# Mutating a minibinder against an SCP2 domain-containing protein

The target was an SCP2 domain-containing protein from Rhabditomorpha.

Target sequence: MTFKSDVVFDEIKERINTEKELAKKVSTAFRITVTASDGTVKKWTVDTKSDPAYVGDEDREVEVEINIKDEDFMKIAQGKMKPDQAFMQGKMKLKGNITKAMKLKTILDPSMLKSKL

Starting minibinder sequence: SEAALEAEIERNVEEALRLVRHYLARTKSEEHKEDARDIISFFSRMKAQFRAQAVDRKRHHLEMAKLAIKEYKARTAADAAAGELN

The two are predicted to dock like this:
Amino acid sequence: MTFKSDVVFDEIKERINTEKELAKKVSTAFRITVTASDGTVKKWTVDTKSDPAYVGDEDREVEVEINIKDEDFMKIAQGKMKPDQAFMQGKMKLKGNITKAMKLKTILDPSMLKSKL
Amino acid sequence: SEAALEAEIERNVEEALRLVRHYLARTKSEEHKEDARDIISFFSRMKAQFRAQAVDRKRHHLEMAKLAIKEYKARTAADAAAGELN
Repeated sequence: MTFKSDVVFDEIKERINTEKELAKKVSTAFRITVTASDGTVKKWTVDTKSDPAYVGDEDREVEVEINIKDEDFMKIAQGKMKPDQAFMQGKMKLKGNITKAMKLKTILDPSMLKSKL
Repeated sequence: SEAALEAEIERNVEEALRLVRHYLARTKSEEHKEDARDIISFFSRMKAQFRAQAVDRKRHHLEMAKLAIKEYKARTAADAAAGELN
């Protein structure tokens, strides 16, 4: 099953590898678990604290865990839904450091992601 | 009881907001001011909306408020010890 969100994580990977100030600004290790419509699950590590930064499936220690449906994650990336709106509506589940969790909006900024998302 | 949970959420969100606003007014760090403003916005929205939400979401909100209280007490103490507050 191909996840719609794969393109978003690939774009995040490219951005944090080419823009070192973005990694420094975010400075957070996330575990982002997306669930597809058929119930299959994909876990991503987005680690902007390490040097070099890492985006992939390695199981590293993280500061923030996020659980969300694949399609809702896409809505956030496309600017159709704000992250705190998704949290308040129960579409996004969040565990860990709350200040660092707020950095999610910086890495999912629609103005920084390609419009083809 | 759900009414007791709601009262506890209200109390803890208000305390979190008080601590974060106090920190915002005193921190010398523009990055930390930006963080504090984001947290204030988050809890202000939570305070306005939580009563309509399911009980499991309410419990999660309480947990988040308690974590913010702990975090901002620790930040204020650490920055004061380092001479980083106005």

Every structure and binding outcome described here was predicted by computation, not measured.

## Design 1: R45L

The R45L change seemed to help predicted binding greatly. On the binder's second helix, Arg45 had formed a salt bridge with target Asp84, whereas leucine lay against both Asp84 and Met88. Binder Phe42 also reached Asp84, although binder Asp38 and Gln53 lost polar contacts. Covering the methionine with a nonpolar side chain was probably worth more than the charge pair. This design became the parent sequence.

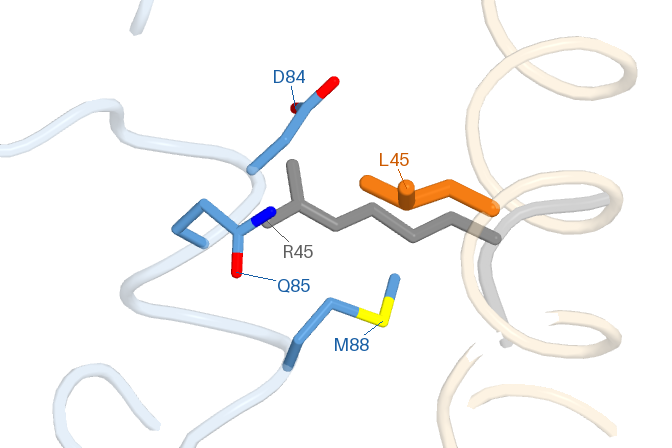
R45L beside target Asp84, Gln85 and Met88, with the old side chain in gray, the new one in orange and target residues in blue. Each close-up shows one of several predicted models, with close polar atoms joined by dashes; the text counts only contacts that most of the models share.

## Design 2: Q49R

Introduced into the binder, Q49R gave a predicted affinity that was severely compromised. Gln49, on helix 2, had only grazed target Gln85 and Met88, and arginine found no lasting partner. Binder Phe42 lost target Asp84, and binder Arg57 shifted from target Gln89 to the Phe87 backbone. These modest rearrangements did not readily explain so large a drop.

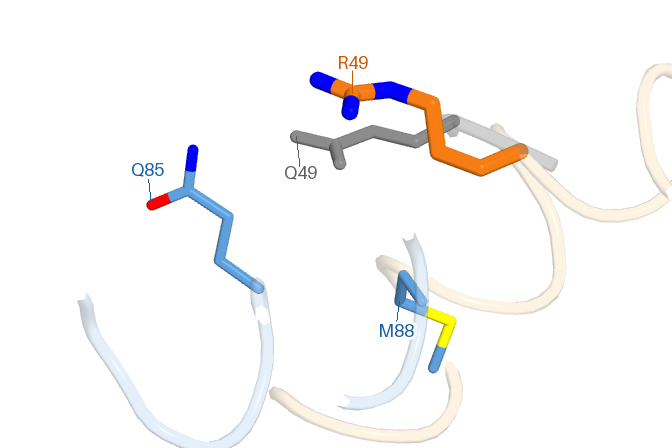
Q49R with target Gln85 and Met88.

## Design 3: E71F

E71F was a loss for modelled binding. Glu71, on helix 3, had hydrogen-bonded to the side chain and backbone of target Thr99. Phenylalanine could only rest against that threonine, and binder Tyr72 lost its own bond to it. The ring probably covered polar groups without offering them a partner.

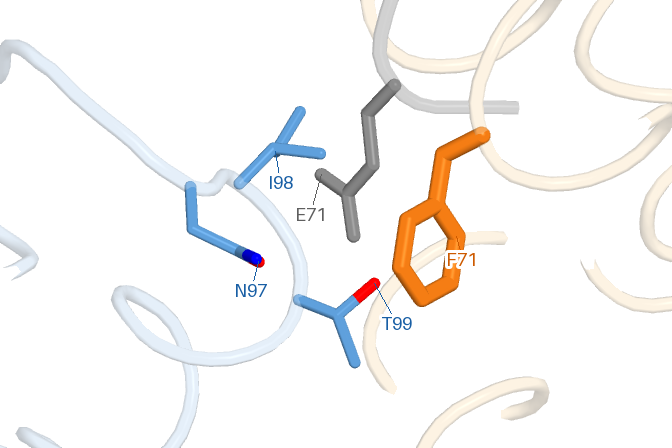
E71F with target Asn97, Ile98 and Thr99.

## Design 4: F42W

Given F42W, the variant was expected to fall far short of the parent sequence in binding the target. From helix 2, Phe42 had nestled among target Asp84, Phe87, Met88, Ile98 and Met102. Tryptophan kept Phe87 and Met102 and reached Leu94, but gave up the rest, suggesting that the larger ring could not sit the same way in this mostly hydrophobic patch.

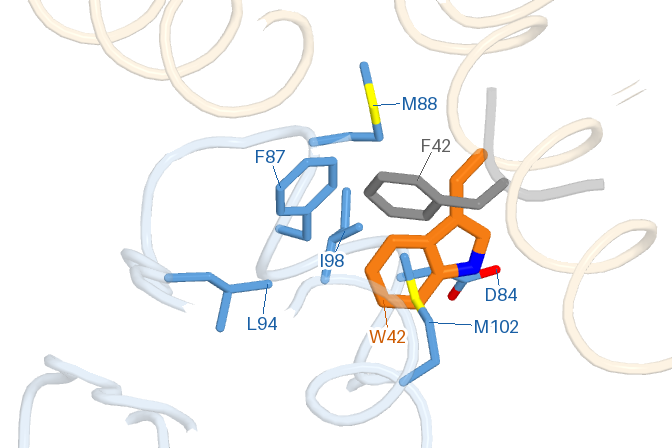
F42W among target Asp84, Phe87, Met88, Leu94, Ile98 and Met102.

## Design 5: A68T

Following A68T, the complex showed impaired binding in the prediction. Alanine and threonine at this helix 3 position both just brushed target Ile98. Nearby, binder Glu71 exchanged its hydrogen bond to the target's Thr99 backbone for one to Asn97. A hydroxyl may have been unwelcome beside the isoleucine, though the contacts gave no firm explanation.

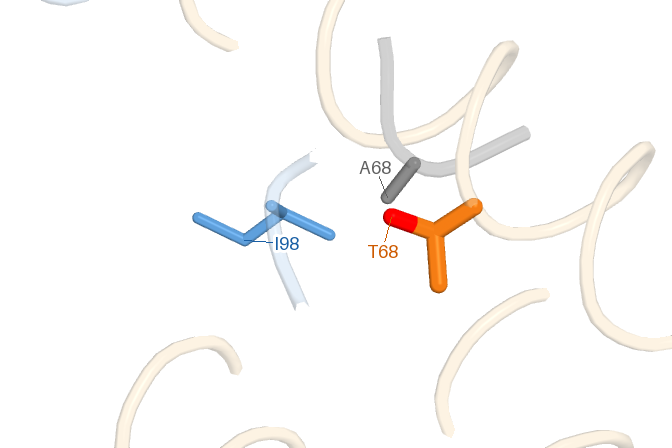
A68T beside target Ile98.

## Design 6: D35E and Q49H

Together, the D35E and Q49H changes seemed to hurt predicted binding badly. On helix 2, Glu35 preserved the aspartate's contact with target Thr99 and its salt bridge to Lys103, while His49 engaged nothing consistently. As with Q49R, binder Phe42 let go of target Asp84 and binder Arg57 left target Gln89. That resemblance cast suspicion on position 49, but neither mutation was tested alone.

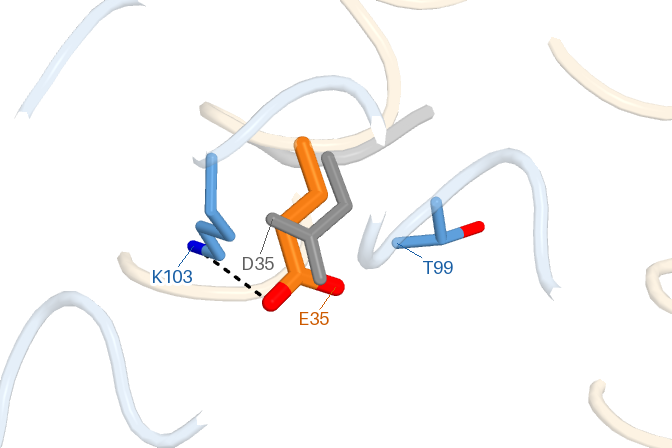
D35E with target Thr99 and Lys103.

## Design 7: F42S

Placed in the binder, F42S gave a computed affinity far below that of the parent sequence. The complex could not be modelled reliably, so there were no new contacts to inspect. A small polar serine presumably left bare the target surface around Phe87, Met88, Ile98 and Met102 that the ring had covered.

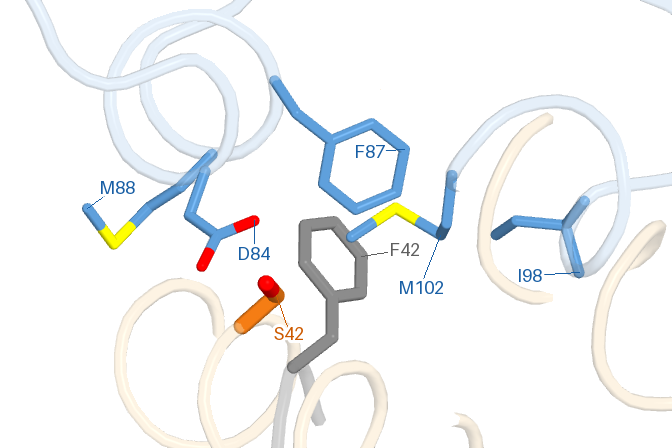
F42S with target Asp84, Phe87, Met88, Ile98 and Met102.

## Design 8: D35L, L45A, L67R and E71A

The combination of D35L, L45A, L67R and E71A was a heavy loss for predicted binding, and no trustworthy arrangement of the two chains emerged. It removed the groups that had bonded to target Lys103 and Thr99, shortened the leucine covering target Met88, and put a charge near target Gly96 and Ile98. Any of these could have contributed.

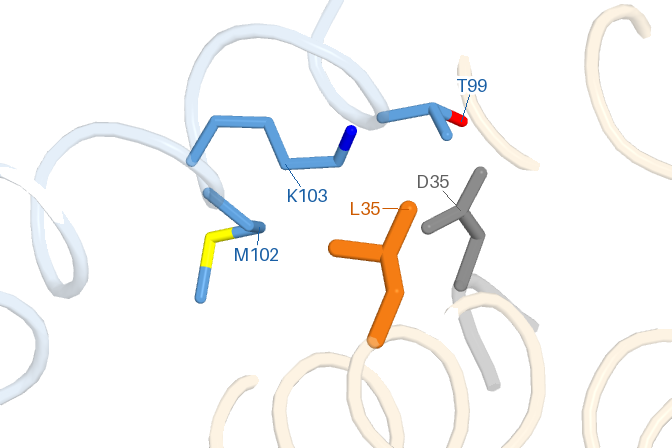
D35L with target Thr99, Met102 and Lys103.

## Design 9: Y72F

With Y72F, the variant was expected to surpass the parent sequence in binding the target. Removing the hydroxyl from this helix 3 residue ended its hydrogen bond to target Thr99, leaving only a glancing contact. Binder Arg75 bonded to Thr99 instead, and binder Gln53 settled against target Met88. The threonine apparently did not need tyrosine as its partner. Y72F was carried forward alongside R45L.

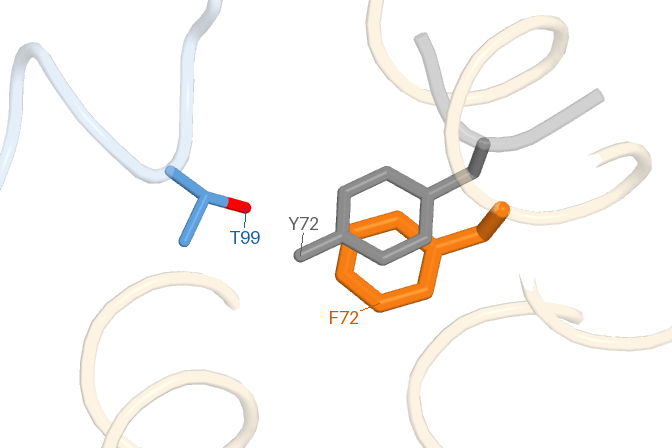
Y72F beside target Thr99.

## Design 10: D35A and R57T

Following D35A and R57T, the modelled complex showed improved binding. Ala35 gave up the salt bridge to target Lys103, which binder Glu31 took over, and binder Ile39 gained contact with target Met102. On helix 3, Thr57 stayed against target Gly90 but lacked the arginine's contacts with Gln89. A compact side chain may have suited that loop, although the pair alone could not establish this. Both mutations entered the parent sequence.

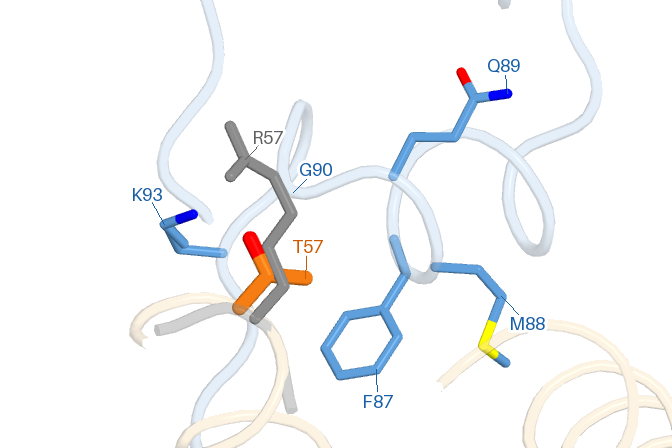
R57T with target Phe87, Met88, Gln89, Gly90 and Lys93.

## Design 11: A35D

The A35D reversion seemed to do nothing to predicted binding. Aspartate recovered target Thr99 and Lys103, while binder Glu31 lost its salt bridge and binder Ile39 and Phe43 lost some hydrophobic contact. Because this trade came out about even, R57T was the likely source of the preceding gain. The parent sequence kept Ala35.

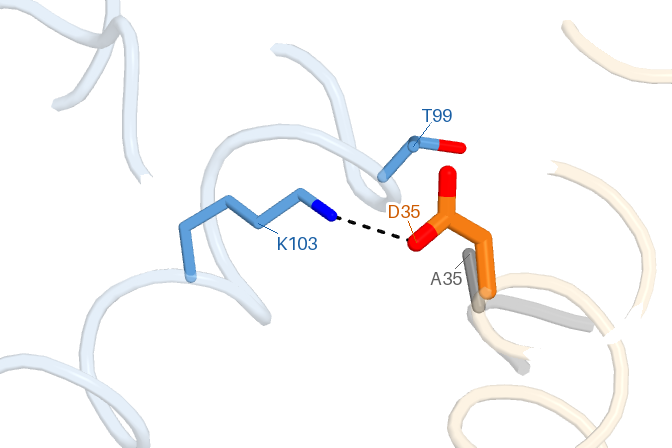
A35D with target Thr99 and Lys103.

## Design 12: D38E

Introduced into helix 2, D38E left the computed affinity essentially conserved. Asp38 had leaned on target Met102, whereas the longer glutamate only skimmed Met102 and Lys105. The charge was the same and no other contacts moved, so the lost packing appeared to matter little. Asp38 was retained.

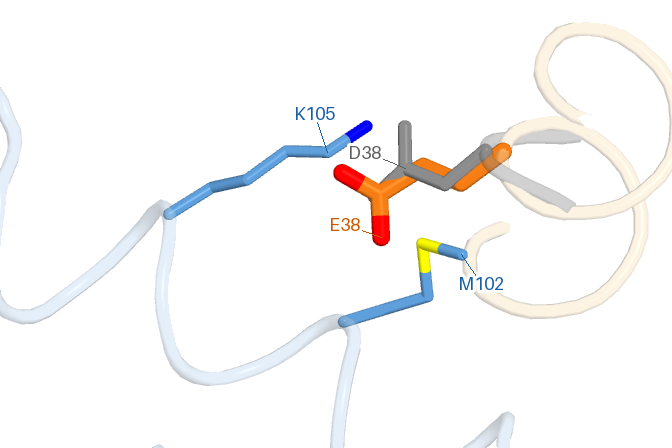
D38E with target Met102 and Lys105.

## Design 13: I39Y, F43I, M46L and H60D

Taken together, I39Y, F43I, M46L and H60D were a large loss for modelled binding. On helix 2, Tyr39 still met target Ile98, Thr99 and Met102, and Leu46 still met Met88, but Ile43 lost the phenylalanine's contact with Ile98. On helix 3, Asp60 replaced packing against target Lys93 with a salt bridge. Binder Glu31, Gln53 and Glu71 also lost contacts, and this design alone could not apportion the damage.

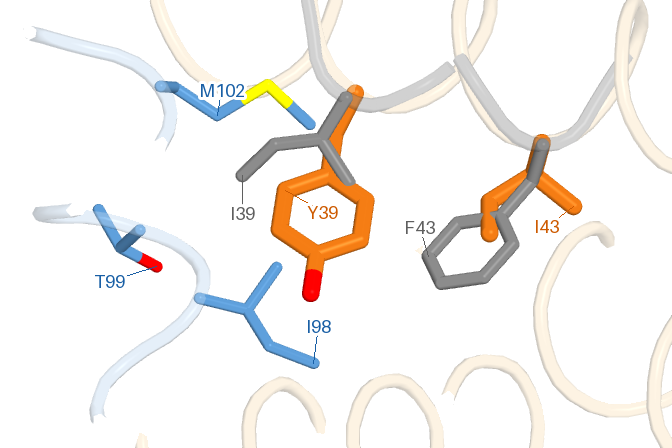
I39Y and F43I with target Ile98, Thr99 and Met102.

## Design 14: I39Y

Given I39Y alone, the variant was expected to bind far more weakly than the parent sequence. Tyrosine kept the isoleucine's neighbours and even added hydrogen bonds to target Thr99. However, binder Phe42 and Phe43 both came away from target Ile98, and binder Glu31 from target Lys103. The bulky ring probably disrupted the surrounding packing. This mutation was enough to account for the previous drop, though that did not clear its companions.

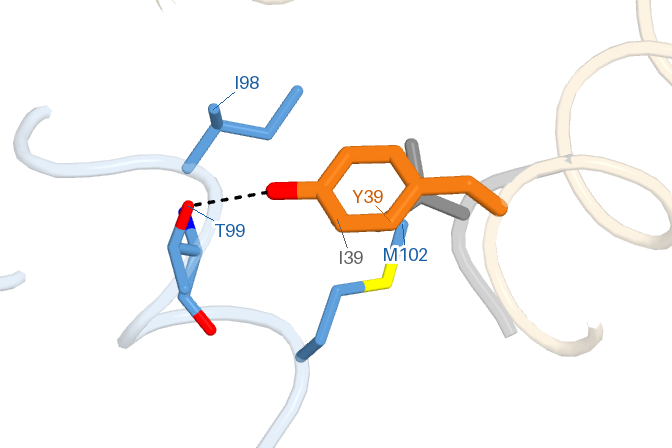
I39Y with target Ile98, Thr99 and Met102.

## Design 15: I39L, M64V, E71Q and F72M

Following I39L, M64V, E71Q and F72M, the complex showed better predicted binding. Leu39 held target Ile98, Thr99 and Met102 as isoleucine had. On helix 3, Val64 kept target Phe87 and Ile98 but no longer reached Leu94. Gln71 hydrogen-bonded to the target backbone at Gly96 and Ile98 and lay against Asn97, giving up the glutamate's bonds to Asn97 and Thr99. Met72 stayed marginal, and binder Leu67 closed onto target Ile98.

Unlike glutamate, glutamine can donate as well as accept hydrogen bonds, which may have suited this backbone, but no mutation could be credited individually. Binder Glu31, Phe42 and Phe43 lost the same contacts as with I39Y, so those losses alone did not explain the tyrosine's penalty. All four mutations passed into the parent sequence.

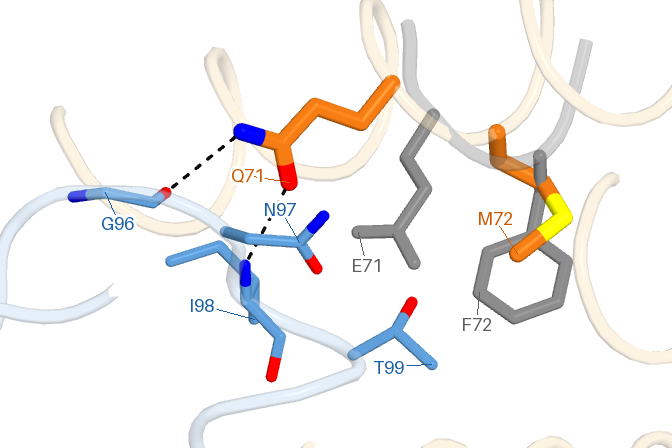
E71Q and F72M with target Gly96, Asn97, Ile98 and Thr99.

## Design 16: H61L

The H61L change seemed to make no real difference to computed binding. On helix 3, leucine covered target Phe87 and Met88 as histidine had, but could not hydrogen-bond to the Met88 backbone, and binder Met46 slipped off Phe87. Covering those side chains may have mattered more than making the bond. His61 stayed in the parent sequence.

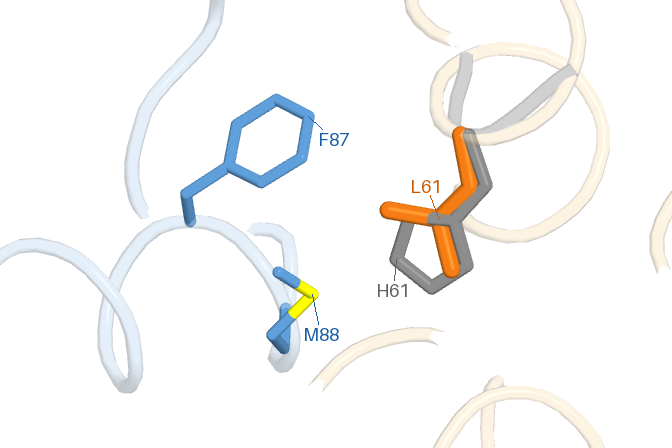
H61L with target Phe87 and Met88.

## Design 17: V20I

Built into the binder, V20I gave about the same predicted affinity. This position lay on helix 1, where neither valine nor isoleucine made any persistent contact with the target. A conservative substitution away from the interface had little obvious means of changing it, and the mutation was not kept.

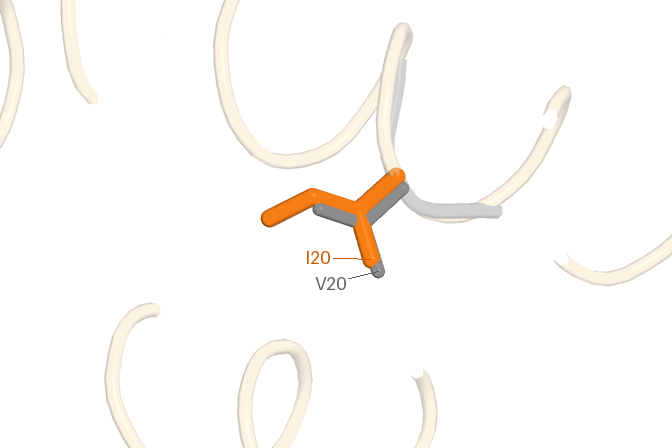
V20I, with no target residue near enough to be drawn.

## Design 18: F42Y, Q49Y, H61L and V64R

The set F42Y, Q49Y, H61L and V64R was a major loss for predicted binding and yielded no dependable model of the complex. Tyr42 added a hydroxyl to a ring in largely nonpolar surroundings, and Arg64 put a charge where valine had met target Phe87 and Ile98. Tyr49 replaced a glutamine that by then hydrogen-bonded to target Gln85. Since H61L had been neutral alone, these three were the likelier causes.

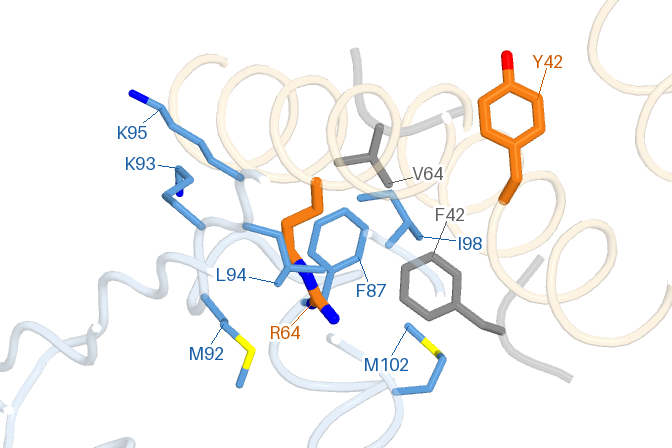
F42Y and V64R, laid onto the parent sequence's pose, with target residues including Phe87, Leu94, Ile98 and Met102.

## Design 19: A68I

Given A68I, the variant was expected to roughly equal the parent sequence in binding the target. Both side chains rested on target Ile98, while binder Gln71 lost its packing against target Asn97. Tolerance of isoleucine suggested that threonine's earlier penalty came from polarity more than size, although the neighbouring residues had since changed. Ala68 was retained.

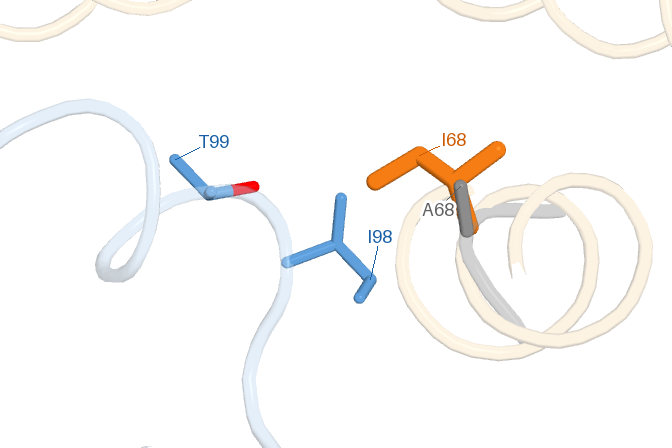
A68I with target Ile98 and Thr99.

## The final design and what the target wanted

Design 15 was the best overall and was predicted to bind far better than the starting sequence, with a confidently modelled interface. It carried D35A, I39L, R45L, R57T, M64V, E71Q and Y72M.

Final sequence: SEAALEAEIERNVEEALRLVRHYLARTKSEEHKEAARDLISFFSLMKAQFRAQAVDTKRHHLEVAKLAIKQMKARTAADAAAGELN

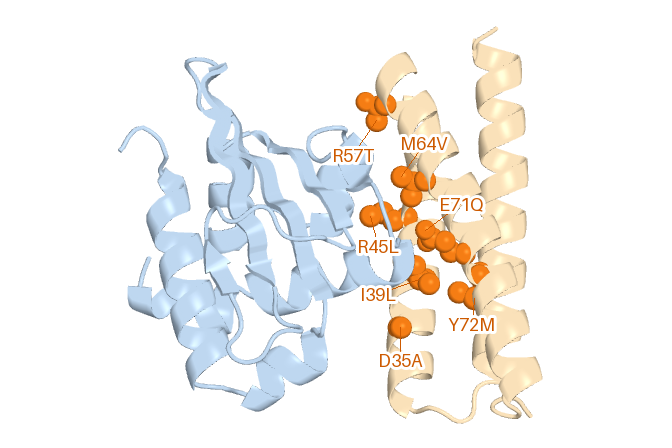
The whole final complex, with the target in pale blue, the binder in pale orange and the side chains that differ from the start as orange spheres.

The predictions favored closely fitted nonpolar side chains on helices 2 and 3, laid over target Phe87, Met88, Ile98 and Met102. On the binder's second helix, that meant phenylalanine at 42, leucine at 45 and an aliphatic residue at 39, supported by Met46. On the third, it meant nonpolar residues at 64, 67 and 68, with either histidine or leucine at 61.

Around that core, the favored binder had a compact threonine at 57 against target Gly90, and polar partners for the target backbone: His60 for Leu94, and Gln71 for Gly96 and Ile98. Binder Gln49, facing target Gln85, was best left alone. Salt bridges from binder positions 35 and 45 and the hydroxyl at 72 were dispensable.

The predictions argued against tryptophan or serine at binder position 42, tyrosine at 39, arginine at 49, phenylalanine at 71 and threonine at 68. They appeared to reward a good fit over the hydrophobic patch more than added hydrogen bonds or charge pairs.